Biochemist: What is the target, and where does the binder sit?

Structural biologist: It is a bacterial DUF4376 domain-containing protein, possibly just one domain of it. The site combines loops rich in acidic and aromatic residues with a largely hydrophobic stretch of helix. All structures and binding effects here are inferred by computation, not measured.

Biochemist: The target's sequence is: MAFKLNGNPLAVDVPFSVGNVNYPANWLRLSTAEEKTALGITEVADDPVYDHRFYYGNGTAKALDDVNATYDEDDPEGSYKKGDLMKDENGNQMVNLGVKSILKAQEKNIAGSLLARYDWYVVRKAEKDVAIPTAITTYRDAVRTACNTRETEIDACTDTAALVTLYGASYDENGNFEKMNMTQYPVDPEI

The starting minibinder, 63 residues long, is: QLLSLPEMIRIIEKMEEVIKKIIELIRQLEASGGGNSSDTAKIKEEIKRLIYQLKFLLNQLMR

The two are predicted to dock like this:
Amino acid sequence: MAFKLNGNPLAVDVPFSVGNVNYPANWLRLSTAEEKTALGITEVADDPVYDHRFYYGNGTAKALDDVNATYDEDDPEGSYKKGDLMKDENGNQMVNLGVKSILKAQEKNIAGSLLARYDWYVVRKAEKDVAIPTAITTYRDAVRTACNTRETEIDACTDTAALVTLYGASYDENGNFEKMNMTQYPVDPEI
Amino acid sequence: QLLSLPEMIRIIEKMEEVIKKIIELIRQLEASGGGNSSDTAKIKEEIKRLIYQLKFLLNQLMR
């Protein structure tokens, strides 16, 4: 439950004042709706909780897929019309990237960072012909595989709720943590 | 926020490039004396498109 006093948030279980009169912490719980209205207090619904990676602040879902950028109004002098495709300064189509494209690009960056830690082994093999440890080659292959799998899991989402679930955890019937839903990157061998 | 800090920085860098192009076009327009030739009309038209490109980049940054 949430309340407002003359449009401002009013905390439950906290003493408050209206004019020169003080009210006890439990007053909102014990008072009637008529008593609240008389003081200018209204009950409001709790605000929804949105994952702001996938939702705007007003609760509208962000677009999942890429959309070509277009002008949203006519130029009064006729240089462009509403709905015309926008090109960048090099003539390339400007695109509003969807959430899926942004997330997949971020997965590639994560995988790249994980691989980069051991790039020096590859350089040493090239310069000195010293073999790369098997644990490192196995790990690097597993990083690339995990990246591809996570991108596939992102692509399989058909709506925003699926993305919220994919990035979340699963719990057993007692509410205990069971697993992260998305495929995880391999454990770093740290050698 | 969906965009990472490096992604936001890349957008800001692109905006700087576009701003520099607008400034150069304004200088060209000033050098032409501000007449109504077809060349100045093309410069003005390109400036309008680049301004819209800045609006697009700003909107991407605020997502």

Call the best design so far the template. Does the binder's Lys48Gln substitution lose or gain affinity relative to this starting template?

Structural biologist: It is predicted to lose a great deal. Lys48, on the binder's second helix, forms salt bridges with the target's Asp75 and Glu77. With neutral glutamine, no reliable binding arrangement emerges, perhaps because the hold on that acidic loop weakens.

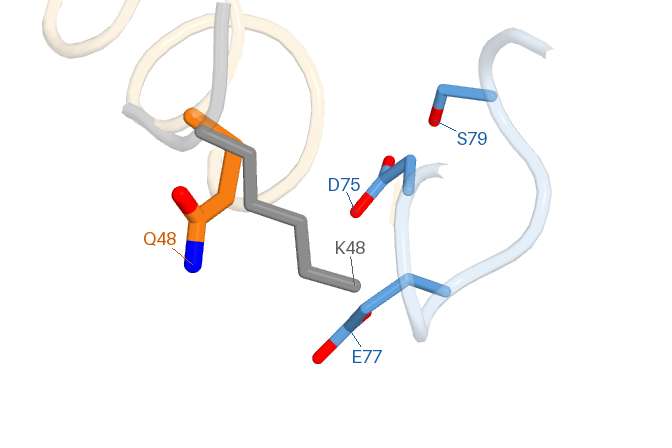
Lys48Gln beside target Asp75, Glu77 and Ser79, with the old side chain gray, the new one orange and target residues blue. In every panel, a dashed line is a polar contact in that particular model; some don't hold up in repeat predictions, and the text doesn't count them.

Biochemist: True or false: Leu2Glu+Leu50Lys is predicted to bind less tightly than the template.

Structural biologist: True, far less tightly. Leu2, in the binder's opening loop, nestles against target Arg53, Val99, Ile102 and Leu103, while second-helix Leu50 only grazes target Glu89. The design has no dependable placement. A charge probably suits Leu2's mostly greasy patch poorly, though either substitution could be responsible.

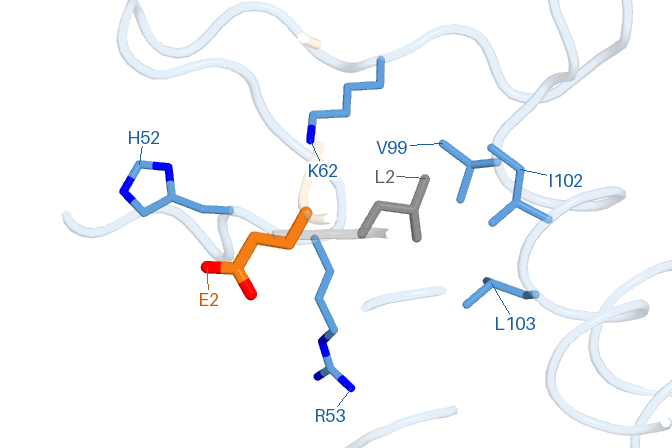
Leu2Glu, overlaid on the earlier design's pose, near target Arg53, Val99, Ile102 and Leu103.

Biochemist: Say whether Lys48Tyr raises predicted binding.

Structural biologist: It doesn't; it lowers it sharply, leaving the binder's position uncertain. Tyrosine cannot reproduce lysine's salt bridges to target Asp75 and Glu77, which may matter in this template.

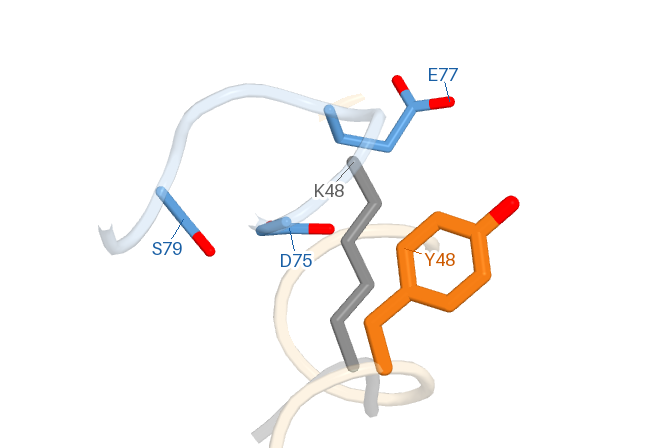
Lys48Tyr beside target Asp75, Glu77 and Ser79.

Biochemist: Is Glu45Thr predicted to improve on the template?

Structural biologist: No, it is roughly equal, so the template stays. On the second helix, Glu45 rests against target Ser79, whereas threonine hydrogen-bonds to target Asp75. Binder Asn59 gains a hydrogen bond to target Asn96, but binder Lys48 loses both salt bridges. The gains and losses may cancel.

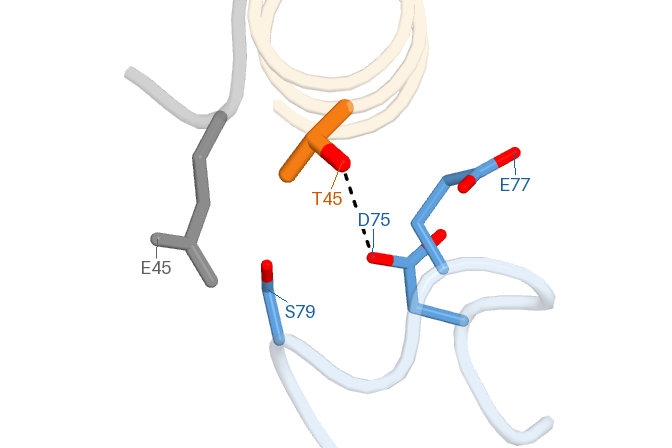
Glu45Thr near target Asp75, Glu77 and Ser79.

Biochemist: Relative to the template, is Glu17Ala+Phe56Arg a tighter or a looser binder?

Structural biologist: Much looser in the prediction, with no convincing complex. Replacing first-helix Glu17 removes a like charge near target Glu89, which seems harmless. Second-helix Phe56, however, lies against target Ala69, Met94, Val95 and Asn96. Trading that ring for a charge is the likelier cause, although the pair doesn't prove it.

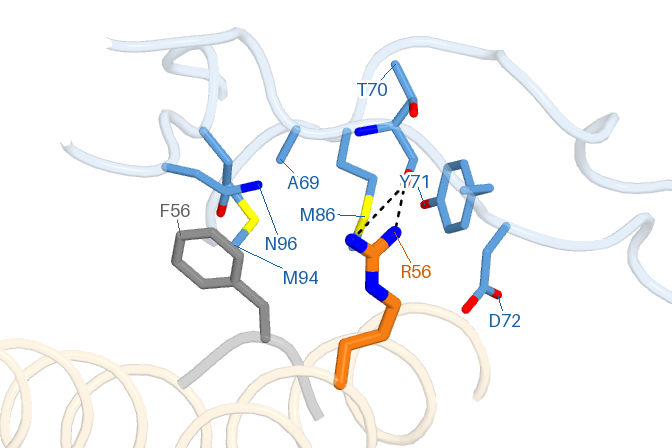
Phe56Arg among target Ala69, Tyr71, Met86, Met94 and Asn96.

Biochemist: Would Arg49Lys bind more weakly than the template, or more strongly?

Structural biologist: More strongly, by prediction, and it becomes the template. Second-helix Arg49 hydrogen-bonds to target Tyr71 and the backbone of Ser79, while lysine only brushes those residues and Tyr80. The contacts don't explain the gain.

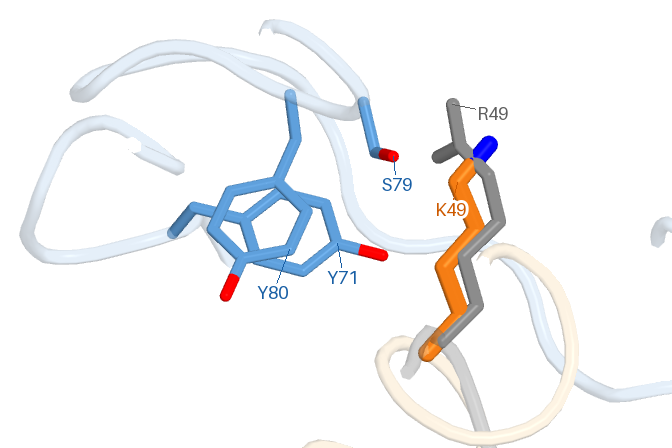
Arg49Lys beside target Tyr71, Ser79 and Tyr80.

Biochemist: Does Leu3Glu+Tyr52Phe lose or gain affinity against this template?

Structural biologist: It loses heavily in predicted affinity and cannot be placed reliably. In the template, opening-loop Leu3 touches target Ile102. Second-helix Tyr52 sits among target Tyr71, Tyr80 and Met86 and hydrogen-bonds to Asp72 and Glu73. The design both puts a charge at a hydrophobic contact and removes a bonding hydroxyl, and either could hurt.

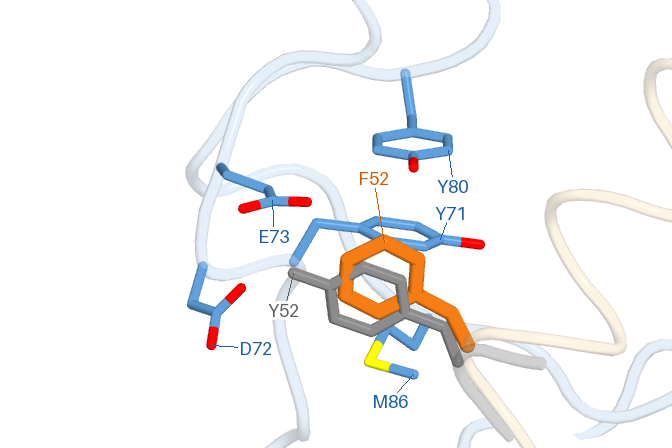
Tyr52Phe among target Tyr71, Asp72, Glu73, Tyr80 and Met86.

Biochemist: True or false: Arg10Glu+Tyr52His is expected to bind less tightly than the template.

Structural biologist: True, by a wide margin, and no clear arrangement emerges. First-helix Arg10 has no lasting target contact, but reversing its charge could be unfavorable against an acidic site. Histidine also offers a smaller ring than Tyr52 to target Tyr71, Tyr80 and Met86. These effects cannot be separated here.

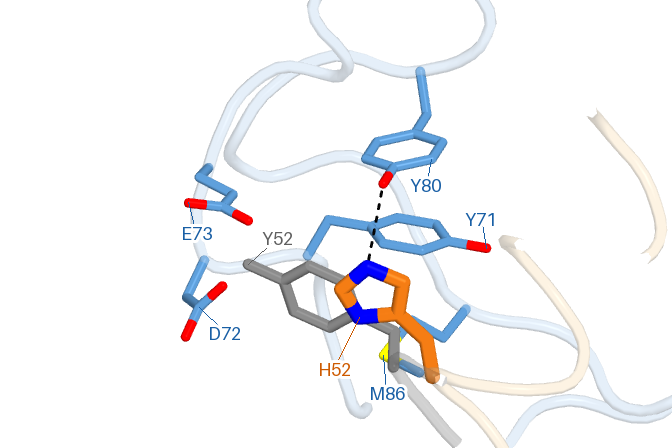
Tyr52His among target Tyr71, Asp72, Glu73, Tyr80 and Met86.

Biochemist: Say whether Gln53Arg raises binding.

Structural biologist: It doesn't; computed binding is flat. This second-helix position keeps its packing against target Asp88 and Met94, and its hydrogen bond to Glu89 becomes a salt bridge. Binder Lys14 loses its own bridge to that glutamate, so arginine may merely replace one partner with another.

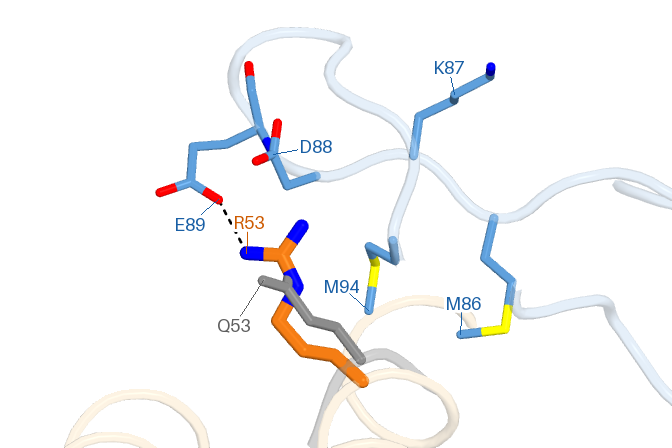
Gln53Arg near target Asp88, Glu89 and Met94.

Biochemist: Is Lys44Arg a predicted improvement on the template?

Structural biologist: No, roughly equal. Neither side chain makes a persistent target contact from this second-helix position, and the positive charge is conserved.

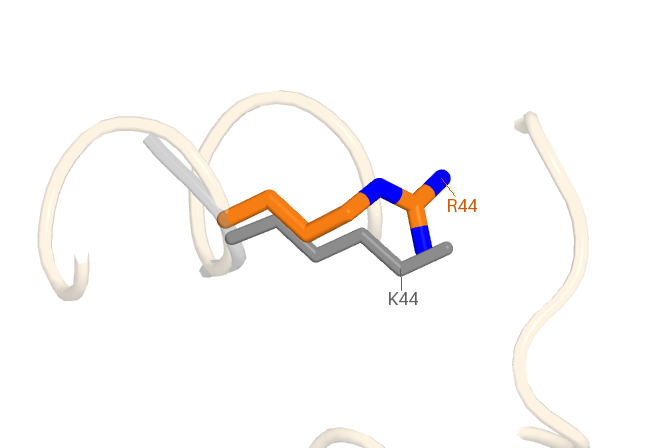
Lys44Arg, with no target residue close enough to be drawn.

Biochemist: Is Gln53Arg+Met62Arg tighter or looser than the template?

Structural biologist: Neither; modelled affinity about matches, and the template stands. Arg53 again bridges to target Glu89 while binder Lys14 lets go. At the second helix's end, Met62 has no steady partner, and arginine only skims target Tyr56, apparently adding little.

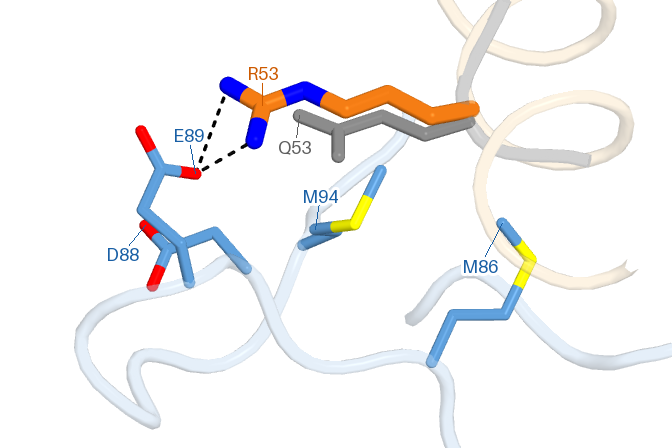
Gln53Arg beside target Met86, Asp88, Glu89 and Met94.

Biochemist: Would Ser4Thr+Lys48Tyr bind more weakly or more strongly?

Structural biologist: Far more weakly, the prediction says. Either residue at loop position 4 scarcely reaches target Gln106. Tyr48 leans on target Pro76 but gives up the bridges to Asp75 and Glu77, and binder Gln53 loses contact with target Asp88 and Glu89. Those losses plausibly outweigh the new packing.

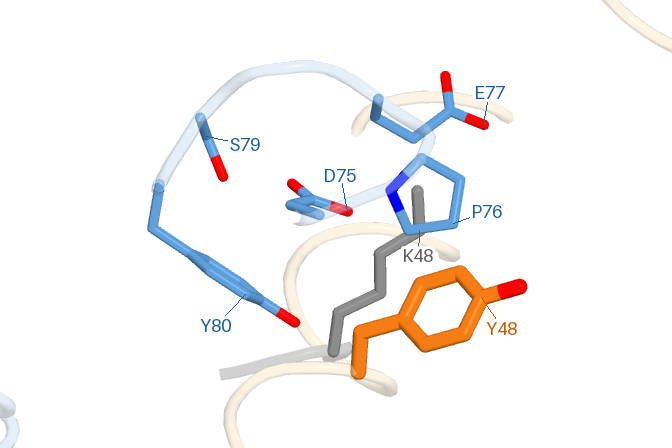
Lys48Tyr near target Asp75, Pro76 and Glu77.

Biochemist: Does Lys48Tyr alone lose or gain affinity on the Lys49 template?

Structural biologist: It is predicted to lose a lot, with no trustworthy placement. So removing the lysine that pairs with target Asp75 and Glu77 in favor of tyrosine is enough to hurt here, without Ser4Thr.

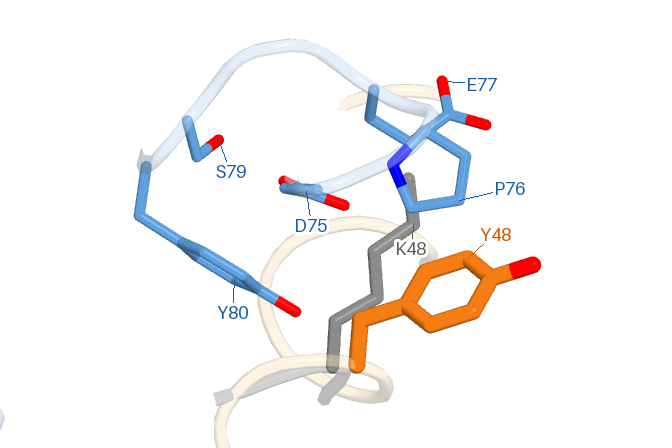
Lys48Tyr beside target Asp75, Pro76, Glu77, Ser79 and Tyr80.

Biochemist: True or false: Glu45Thr+Arg63Leu binds less tightly than the template.

Structural biologist: False; it is predicted to bind more tightly, and both substitutions join the template. At the binder's tail, Arg63 hydrogen-bonds to the backbone of target Leu97. Leucine instead settles against target Tyr56, Lys62 and Ile102, with its backbone bonding to Lys62. Thr45 keeps the contact with target Ser79 and hydrogen-bonds to Asp75, while binder Lys48 loses its bridge to target Glu77. Since Glu45Thr alone is neutral on the starting design, leucine's nonpolar packing may supply the gain, but it is not tested separately.

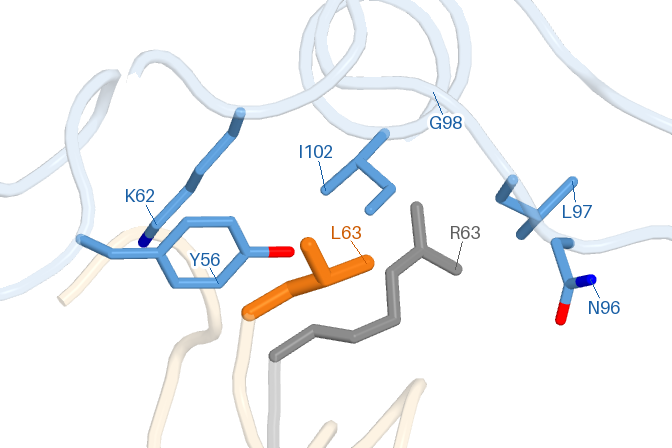
Arg63Leu among target Tyr56, Lys62, Leu97 and Ile102.

Biochemist: Say whether Thr45Pro+Phe56Tyr raises predicted binding.

Structural biologist: It doesn't; it lowers it. Tyr56 retains phenylalanine's packing and adds a hydrogen bond to the backbone of target Val95. Pro45 still touches target Ser79 but loses the bond to Asp75, and proline tends to distort helices. That makes it the likelier liability, though neither substitution is isolated.

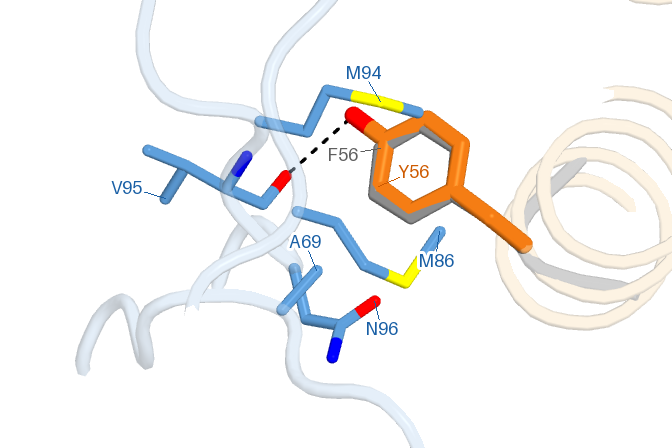
Phe56Tyr among target Ala69, Met94, Val95 and Asn96.

Biochemist: Is Lys48Tyr+Tyr52His predicted to improve on the template?

Structural biologist: Yes, it is an improvement, and both are carried forward. In this template, Lys48 simply rests on target Pro76, as does tyrosine. His52 keeps the packing against target Tyr71, Tyr80 and Met86 and the hydrogen bond to Asp72, but loses the bond to Glu73's backbone. Binder Lys44 and Thr45 gain contacts with target Glu77 and Tyr80, respectively.

Both substitutions appear in much poorer designs earlier, so context seems decisive. With Thr45 holding target Asp75, lysine's charge may be dispensable, or the smaller histidine may accommodate a tyrosine one helical turn away.

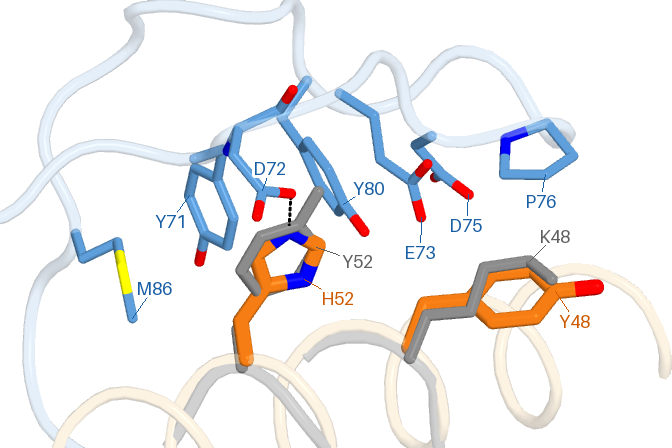
Lys48Tyr+Tyr52His near target Tyr71, Asp72, Pro76, Tyr80 and Met86.

Biochemist: Relative to that template, is Ala41Lys+Gln53Arg tighter or looser?

Structural biologist: Neither; predicted affinity is about the same, and neither is kept. Second-helix Ala41 sits against target Glu77, which lysine hardly touches despite its complementary charge. Arg53 keeps the contact with target Met94 and adds a salt bridge to Glu89, without evident benefit.

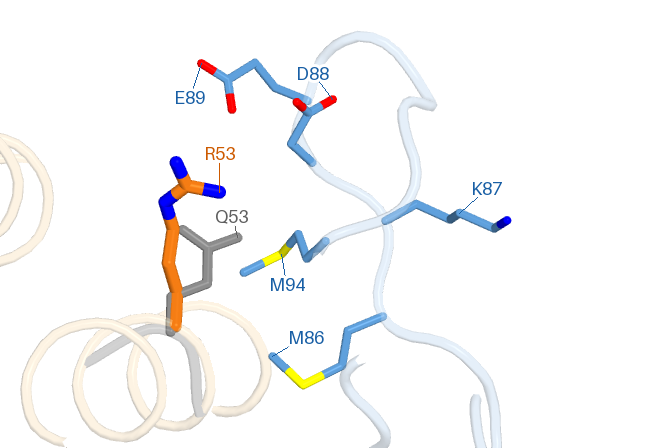
Gln53Arg near target Lys87, Asp88, Glu89 and Met94.

Biochemist: Would Met62Arg bind more weakly than the template, or more strongly?

Structural biologist: Probably neither; the prediction is roughly equal, and the template is unchanged. Methionine grazes target Tyr56 and Lys62, while arginine lies more fully against Tyr56, apparently too small a change to matter.

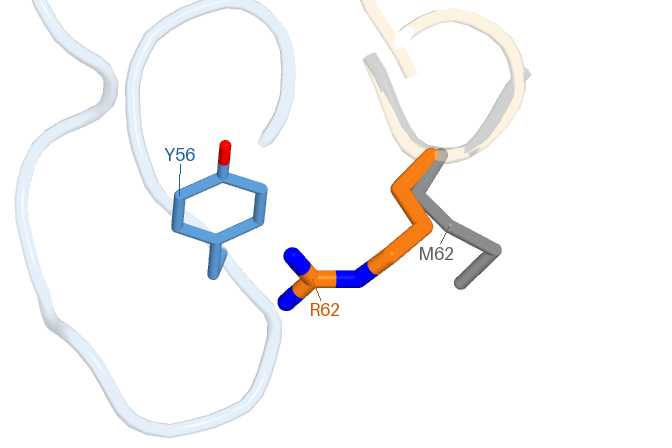
Met62Arg beside target Tyr56.

Biochemist: Which design is best overall?

Structural biologist: The one carrying Glu45Thr+Lys48Tyr+Arg49Lys+Tyr52His+Arg63Leu. It is predicted to bind far better than the start, and its interface is modelled with confidence.

Its sequence is: QLLSLPEMIRIIEKMEEVIKKIIELIRQLEASGGGNSSDTAKIKTEIYKLIHQLKFLLNQLML

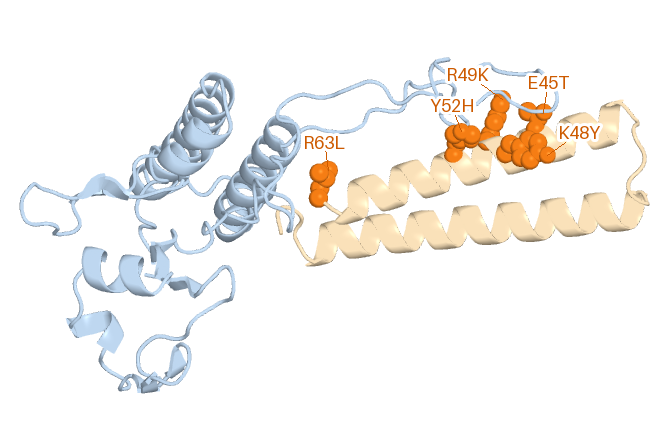
The whole final complex, with the target pale blue, the binder pale orange and side chains that differ from the start as orange spheres.

Biochemist: So what does this target want from a binder?

Structural biologist: The predictions favor nonpolar side chains at both ends of the binder, with Leu2, Leu3 and Leu63 gathered around target Ile102. Along the second helix, they favor Phe56 against target Met94 and its neighbors, lysine over arginine at 49, and a ring at 52 that fits among target Tyr71, Tyr80 and Met86 while hydrogen-bonding to Asp72. They also seem to favor a polar partner for target Asp75, either Lys48 or Thr45. Tyr48 is favored only alongside His52, with Thr45 and Leu63 already present.

The designs to avoid, by prediction, put charges at binder positions 2, 3 or 56, proline at 45 or phenylalanine at 52, though each warning comes from paired substitutions. Arginine at 44, 53 or 62 brings no predicted gain, even where it adds a salt bridge.